Substitutions in a minibinder against a TnsA endonuclease domain protein

The target was a TnsA endonuclease N-terminal domain-containing protein from Burkholderiaceae.

Target sequence: MHLLSDHEYVAFLELWWDTDVIDVREQYPLAVMRTLRIAGQLGVQHPIDQHTGIVLTQTTDLLAITGSRDAETFNAWAVKDKSALSDRRAMDKLEIERRYWRELGVPWQLVVNDGLNNSRALNLEWLLDFENALRKGKARVDAACVRRVLDAVREDRPVVAGTACAALDKRWNSKQGAHLSAFRFLLLSRLLKGSFEAGEFSRQLLSSFEVTR

Starting binder sequence: MKERKEFLRLIRRIAEAFLEYGDEELFNQLLFALYNGKSTSEAIEKYDEKVEKFKKERGEKKR

This is the structural model for those sequences.
Amino acid sequence: MHLLSDHEYVAFLELWWDTDVIDVREQYPLAVMRTLRIAGQLGVQHPIDQHTGIVLTQTTDLLAITGSRDAETFNAWAVKDKSALSDRRAMDKLEIERRYWRELGVPWQLVVNDGLNNSRALNLEWLLDFENALRKGKARVDAACVRRVLDAVREDRPVVAGTACAALDKRWNSKQGAHLSAFRFLLLSRLLKGSFEAGEFSRQLLSSFEVTR
Amino acid sequence: MKERKEFLRLIRRIAEAFLEYGDEELFNQLLFALYNGKSTSEAIEKYDEKVEKFKKERGEKKR
Repeated sequence: MHLLSDHEYVAFLELWWDTDVIDVREQYPLAVMRTLRIAGQLGVQHPIDQHTGIVLTQTTDLLAITGSRDAETFNAWAVKDKSALSDRRAMDKLEIERRYWRELGVPWQLVVNDGLNNSRALNLEWLLDFENALRKGKARVDAACVRRVLDAVREDRPVVAGTACAALDKRWNSKQGAHLSAFRFLLLSRLLKGSFEAGEFSRQLLSSFEVTR
Repeated sequence: MKERKEFLRLIRRIAEAFLEYGDEELFNQLLFALYNGKSTSEAIEKYDEKVEKFKKERGEKKR
């Protein structure tokens, strides 16, 4: 995945995890003739290459596609760090983009986040990394380990999840990390539900997780 | 991103099949098909095939 910044990456993680989102387009090019007209109507300068004076194609950072195959809906996300909000030029470009999508009847929102500096972002990344490892054949999940982690959750004991998984590894003479991988798989599959905001998953109490139906 | 979403749905289906049938060999076979699929569409077809074969071998006659 080639995103430009940590802020865009975190926004991507949210869209990846959102079950209503079926696809995402990155750096979606806006129709130049429309953005030129909008810039003129707003009385702002359209983006140009400062060196050559050539008109630049403006882009939307992330275009989310939601709904079903027969009734796709689009949602435009502009992703910025907080410091960009005090930049007049950046805000002018954002208003061009906002007007563009409004004319097309597409919801638009400004997404501001802290990048990988909170538990939710780190937990989402932890799950995406596992998805990548599974897709590349670099991670394996053992069925017996999955069963044992599910049993441990249902026992509802106040033990740290990572510690519980390590104890299961020792108890069953499993490869180091085998039960943590099963735990991670259960979260990725959404059969196990936990708080993304209450700290890293492996450091939360196992009793704070719930098996979904 | 579309392929990732299909992959997540397949992961969910594999996990649900394990919860429903409780068969460790089926689970491992479904994951193996996932690892070796060239595309998510191919992996989905293999999933359906293996689940149907499992049902027949288990003695489930009707769907």

All structures and binding effects described here came from computation, not experiment.

The first candidate made the binder substitutions K5L, F7L, A15V and E24Q, and was predicted to bind far more weakly than its parent, the starting design. It could not be placed reliably on the target. In the parent, K5 in helix 1 hydrogen-bonded to the backbone of target L15, W16, D18 and V21, while E24 in helix 2 formed a salt bridge with target R147. Leucine's side chain cannot donate hydrogen bonds and glutamine has no charge, so either change may have hurt, as may altered packing at positions 7 and 15.

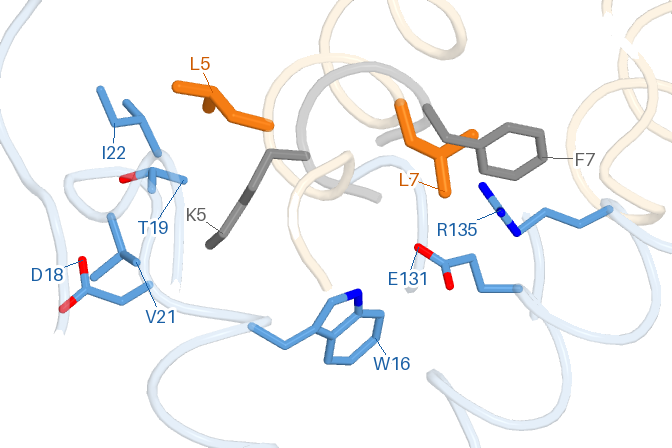
K5L and F7L, laid onto the parent's pose near target W16, D18, V21, E131 and R135, with old side chains gray, new ones orange and target residues blue. Here and below, any dashes link polar atoms that lie close in one sampled model; the description keeps to bonds found in a majority of the models.

Combining K2Q, F27Y, N28A and L31S made the modelled interaction weaker. Binder Q2 kept the backbone hydrogen bond to target D23. In helix 2, Y27 gained a hydrogen bond to the backbone of target V141 but lost contact with V146, while S31 gave up leucine's contact with V141 and A28 made no lasting contact. Thinner hydrophobic packing was a possible cause, though no substitution was isolated.

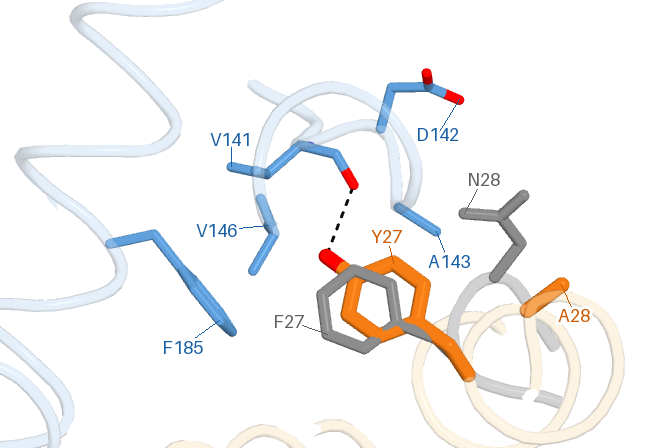
F27Y and N28A beside target V141, D142, A143, V146 and F185.

K2R alone left predicted binding about the same. Near the start of helix 1, the arginine kept the backbone bond to target D23 and added salt bridges with D23 and E72. It also approached the positive target residue R25, and that repulsion may have offset the attraction.

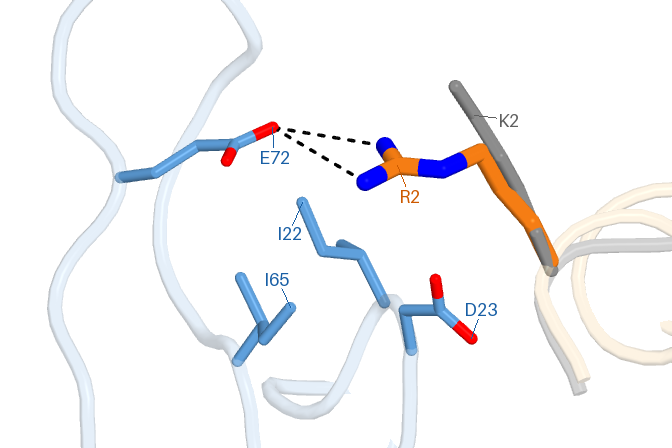
K2R with target I22, D23, I65 and E72.

E16P brought a large predicted loss. Both glutamate and proline only grazed target L191, so direct contacts did not explain it. Proline lacks the backbone NH that a helix uses for hydrogen bonding, and it probably disturbed helix 1, which carried much of the interface.

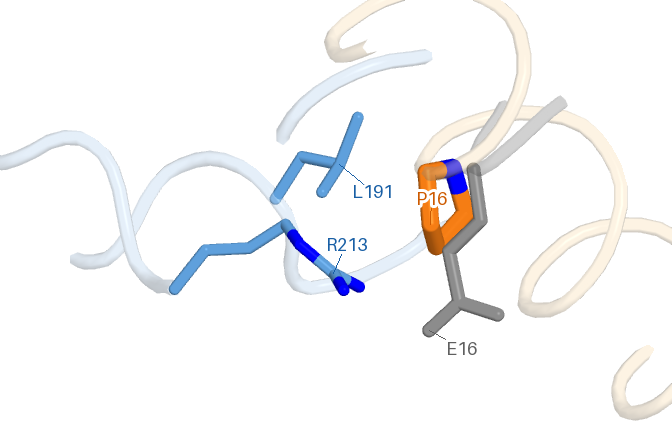
E16P near target L191 and R213.

With F7M, the modelled interface improved, and this candidate became the parent. In helix 1, phenylalanine had rested against target E131, L134 and R135, and methionine kept E131 and R135. Binder M1 newly reached target L15, and binder R4 reached target L128. The flexible side chain may have let this end of the helix settle more closely.

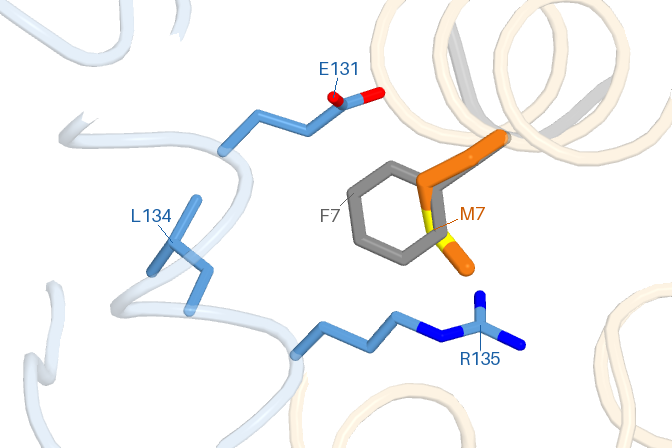
F7M against target E131, L134 and R135.

The next candidate carried M1R, R4N, K5L and N28V, and the modelled interaction became much weaker. Binder R1 lost methionine's contacts with target L15, W16, D23 and V24, and binder N4 replaced the salt bridge to target E131 with a hydrogen bond. Binder L5 still touched target W16 but made none of lysine's backbone bonds, and binder V28 lost a bond to the backbone of target A143. Together, these changes probably loosened the hold of the binder's N-terminal end in particular.

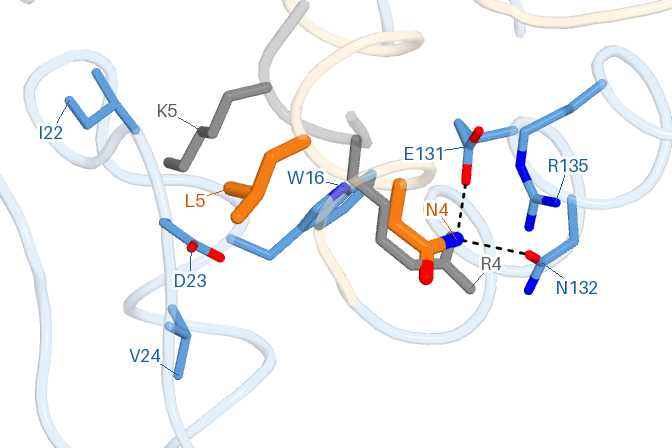
K5L and R4N among target W16, D23, E131 and N132.

R4H, M7F, A17I and G37A together gave a predicted gain, and all were carried into the new parent. Binder H4 lay against target W16 and E131, hydrogen-bonding to E131 where arginine had formed a salt bridge. The restored F7 regained target L134, and binder F27 added a contact with target D142. Position 17 in helix 1 and position 37 in a loop had no persistent target contact, so any effect there was presumably indirect. The gain belonged to the set and did not establish phenylalanine as better than methionine.

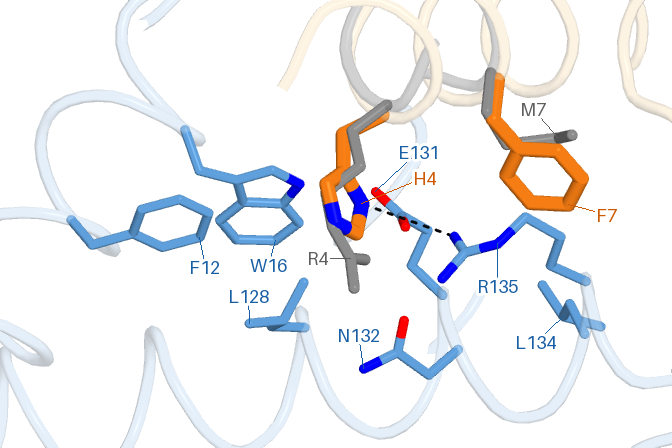
R4H and M7F with target W16, L128, E131, L134 and R135.

K2R, tried on this parent, made no appreciable difference to predicted binding and was not kept. The salt bridges with target D23 and E72 reappeared, now with both R25 and R69 of the target nearby. This patch of mixed charge seemed to offer arginine little net benefit.

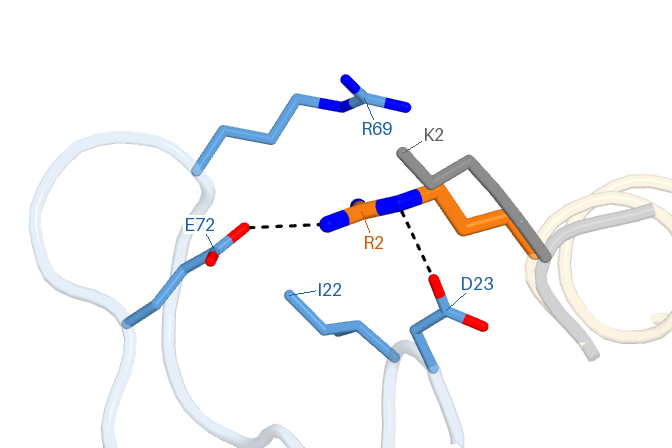
K2R near target I22, D23, R69 and E72.

Under K2Y, L8E, I14M and L19V, all in helix 1, the modelled interface deteriorated sharply. Binder L8 had nestled against target W16 and L188, whereas glutamate left both for a salt bridge with target R190. Binder Y2 added a hydrogen bond to target E72, and the binder's V19 kept target L191, while position 14 lost only a marginal contact. Putting a charge in a hydrophobic site was the likeliest cost, and the new polar contacts apparently did not repay it.

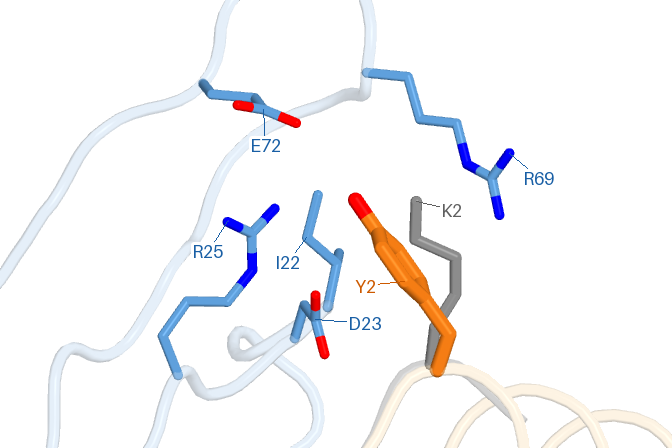
K2Y beside target D23, R25, R69 and E72.

F27L left the modelled interaction essentially unchanged, and the parent stayed. The ring in helix 2 had touched target V141, D142, A143, V146 and F185, of which leucine kept A143 and V146. Some neighbouring contacts also went, but binder L31 reached target F185 and binder F18 reached target L150, suggesting that the hydrophobic cluster repacked to compensate.

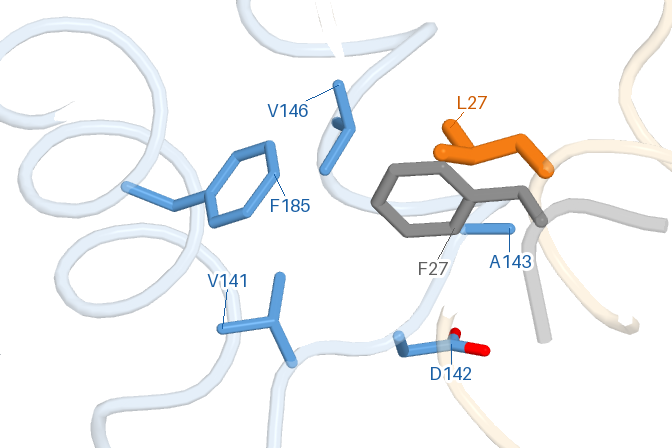
F27L with target V141, D142, A143, V146 and F185.

A candidate with I11V, F27L, N28S and L31I was predicted to bind about as tightly as the parent, which was retained. Binder V11 preserved the contacts with target F185, L188 and S189, and binder L27 sat much as before. Serine at 28 lost the bond to the backbone of target A143, and position 31 shifted from target V141 to A143. This region appeared to tolerate conservative hydrophobic exchanges.

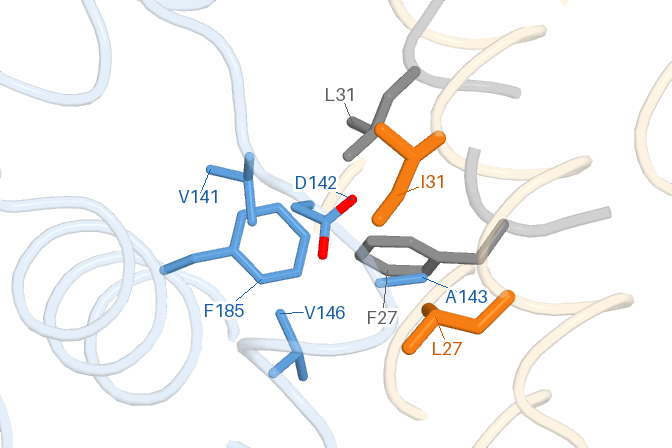
F27L and L31I near target V141, A143, V146 and F185.

K5E, A15F, E24W and L34M produced a large predicted loss, with no dependable binding arrangement to inspect. The parent's contacts suggested several causes. Glutamate at 5 could not replace lysine as a donor to backbone carbonyls, phenylalanine at 15 might crowd target F185 and L191, and tryptophan at 24 could not form the salt bridge with target R147.

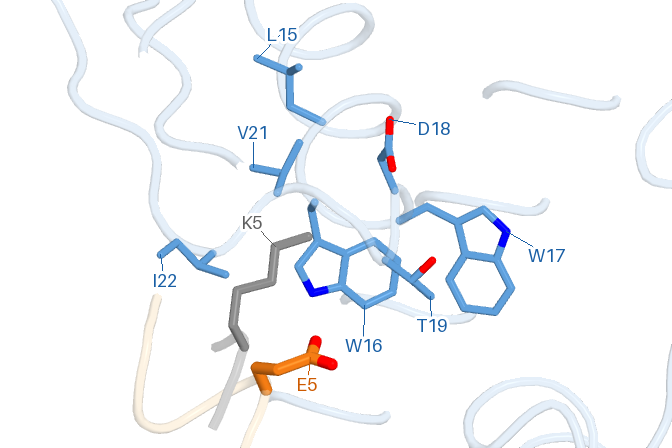
K5E beside target L15, W16, D18, V21 and I22.

With L8Q, F18V, L31R and L34T, the binder was predicted to bind much more weakly. Its Q8 hydrogen-bonded to the backbone of target W16 but lost L188, and its V18 kept target A143 but no longer reached V146 or R147. Binder R31 put a positive charge beside target R140, and binder E24 lost its salt bridge. Reduced hydrophobic packing and charge repulsion plausibly acted together.

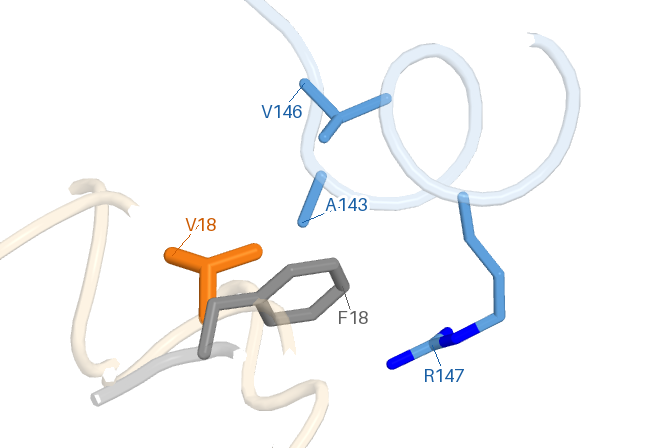
F18V with target A143, V146 and R147.

H4V, L8V, F27I and T40D made the modelled interaction far weaker. Binder positions 1, 4 and 8 all lost contact with target W16, position 4 lost its bond to target E131, and binder I27 retained only target A143. In helix 3, D40 gained a salt bridge with target R135, which apparently could not make up for the lost packing.

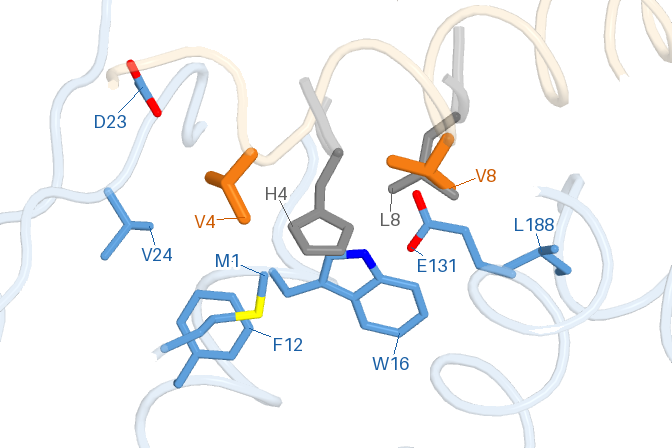
H4V and L8V among target F12, W16, D23, E131 and L188.

For F7W, the outcome was a predicted loss. Tryptophan kept target R135 but lost E131 and L134. Methionine had also given up L134 and had improved an earlier parent, so the bulk of the indole or the loss of E131 was the more plausible explanation.

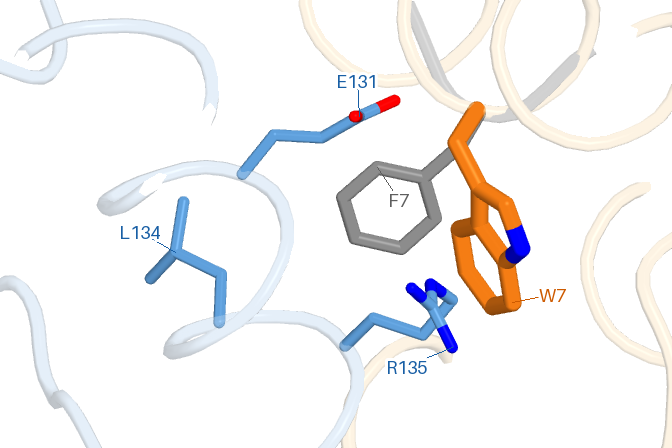
F7W against target E131, L134 and R135.

F18Y had little effect on predicted binding and was not adopted. In helix 1, tyrosine kept the packing against target A143 and V146 and added a hydrogen bond to the A143 backbone, but lost contact with target R147. The exchange seemed roughly even.

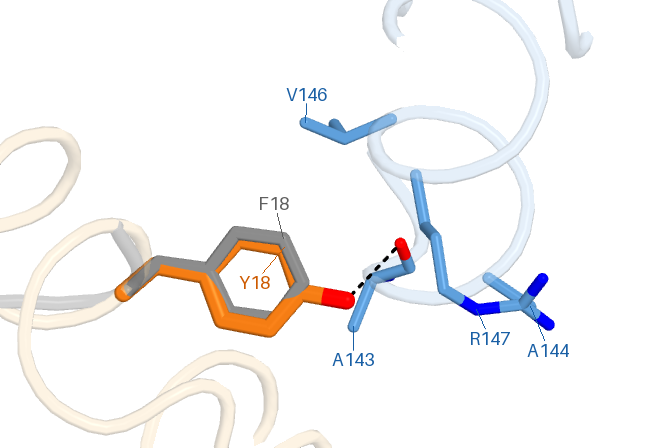
F18Y near target A143, A144, V146 and R147.

The modelled interface deteriorated greatly with K5M, F7Y, R12Y and A15H, and the binder's placement became uncertain. Methionine could not supply the hydrogen bonds of binder K5, and histidine may have been too large or polar for alanine's place against target F185 and L191. The effects at positions 7 and 12 could not be separated from these.

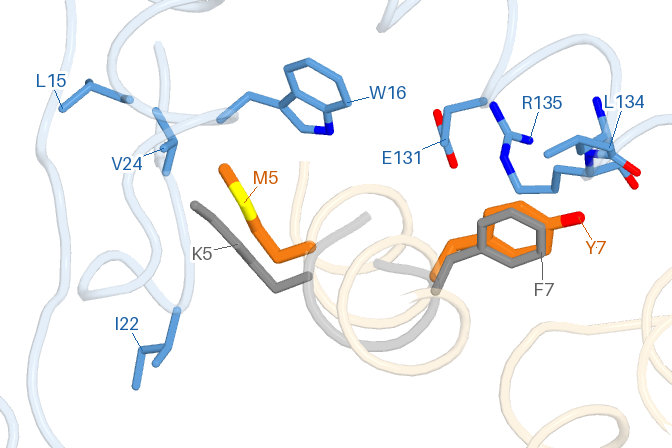
K5M and F7Y with target L15, W16, I22, E131, L134 and R135.

The best design was the seventh candidate, predicted to bind far more tightly than the start. Because position 7 had returned to phenylalanine, its net substitutions were R4H, A17I and G37A.

Final binder sequence: MKEHKEFLRLIRRIAEIFLEYGDEELFNQLLFALYNAKSTSEAIEKYDEKVEKFKKERGEKKR

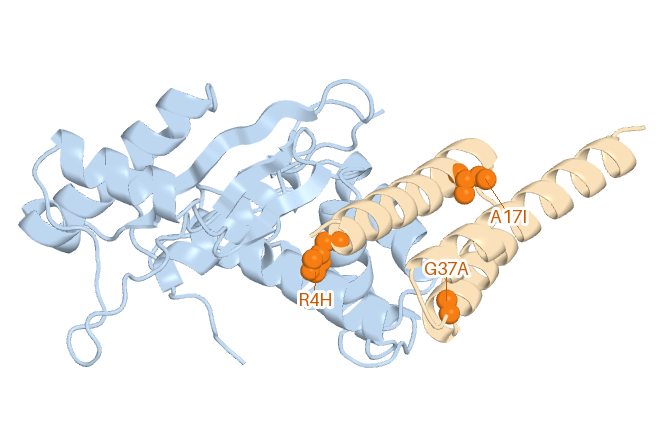
The whole final complex, with the target pale blue, the binder pale orange and the side chains that differ from the start as orange spheres.

The predictions favored a binder that covered two regions of the target. Around target W16 and E131, they favored binder M1 and L8 for hydrophobic packing, a hydrogen-bond donor such as histidine at 4, lysine at 5 to engage the target backbone, and phenylalanine or methionine at 7. Every candidate that replaced K5, L8 or A15 suffered a large predicted loss, though always alongside other substitutions.

Around target A143, V146 and F185, the predictions favored a hydrophobic binder face, with isoleucine or valine at 11, a small alanine at 15, an aromatic ring at 18, phenylalanine or leucine at 27, and leucine or isoleucine at 31. At its edge, binder E24 paired with target R147. Single substitutions argued against proline within helix 1 and tryptophan at 7. Combined ones argued, less directly, against polar or charged residues at 8 and 31, and against trading hydrophobic packing for extra salt bridges.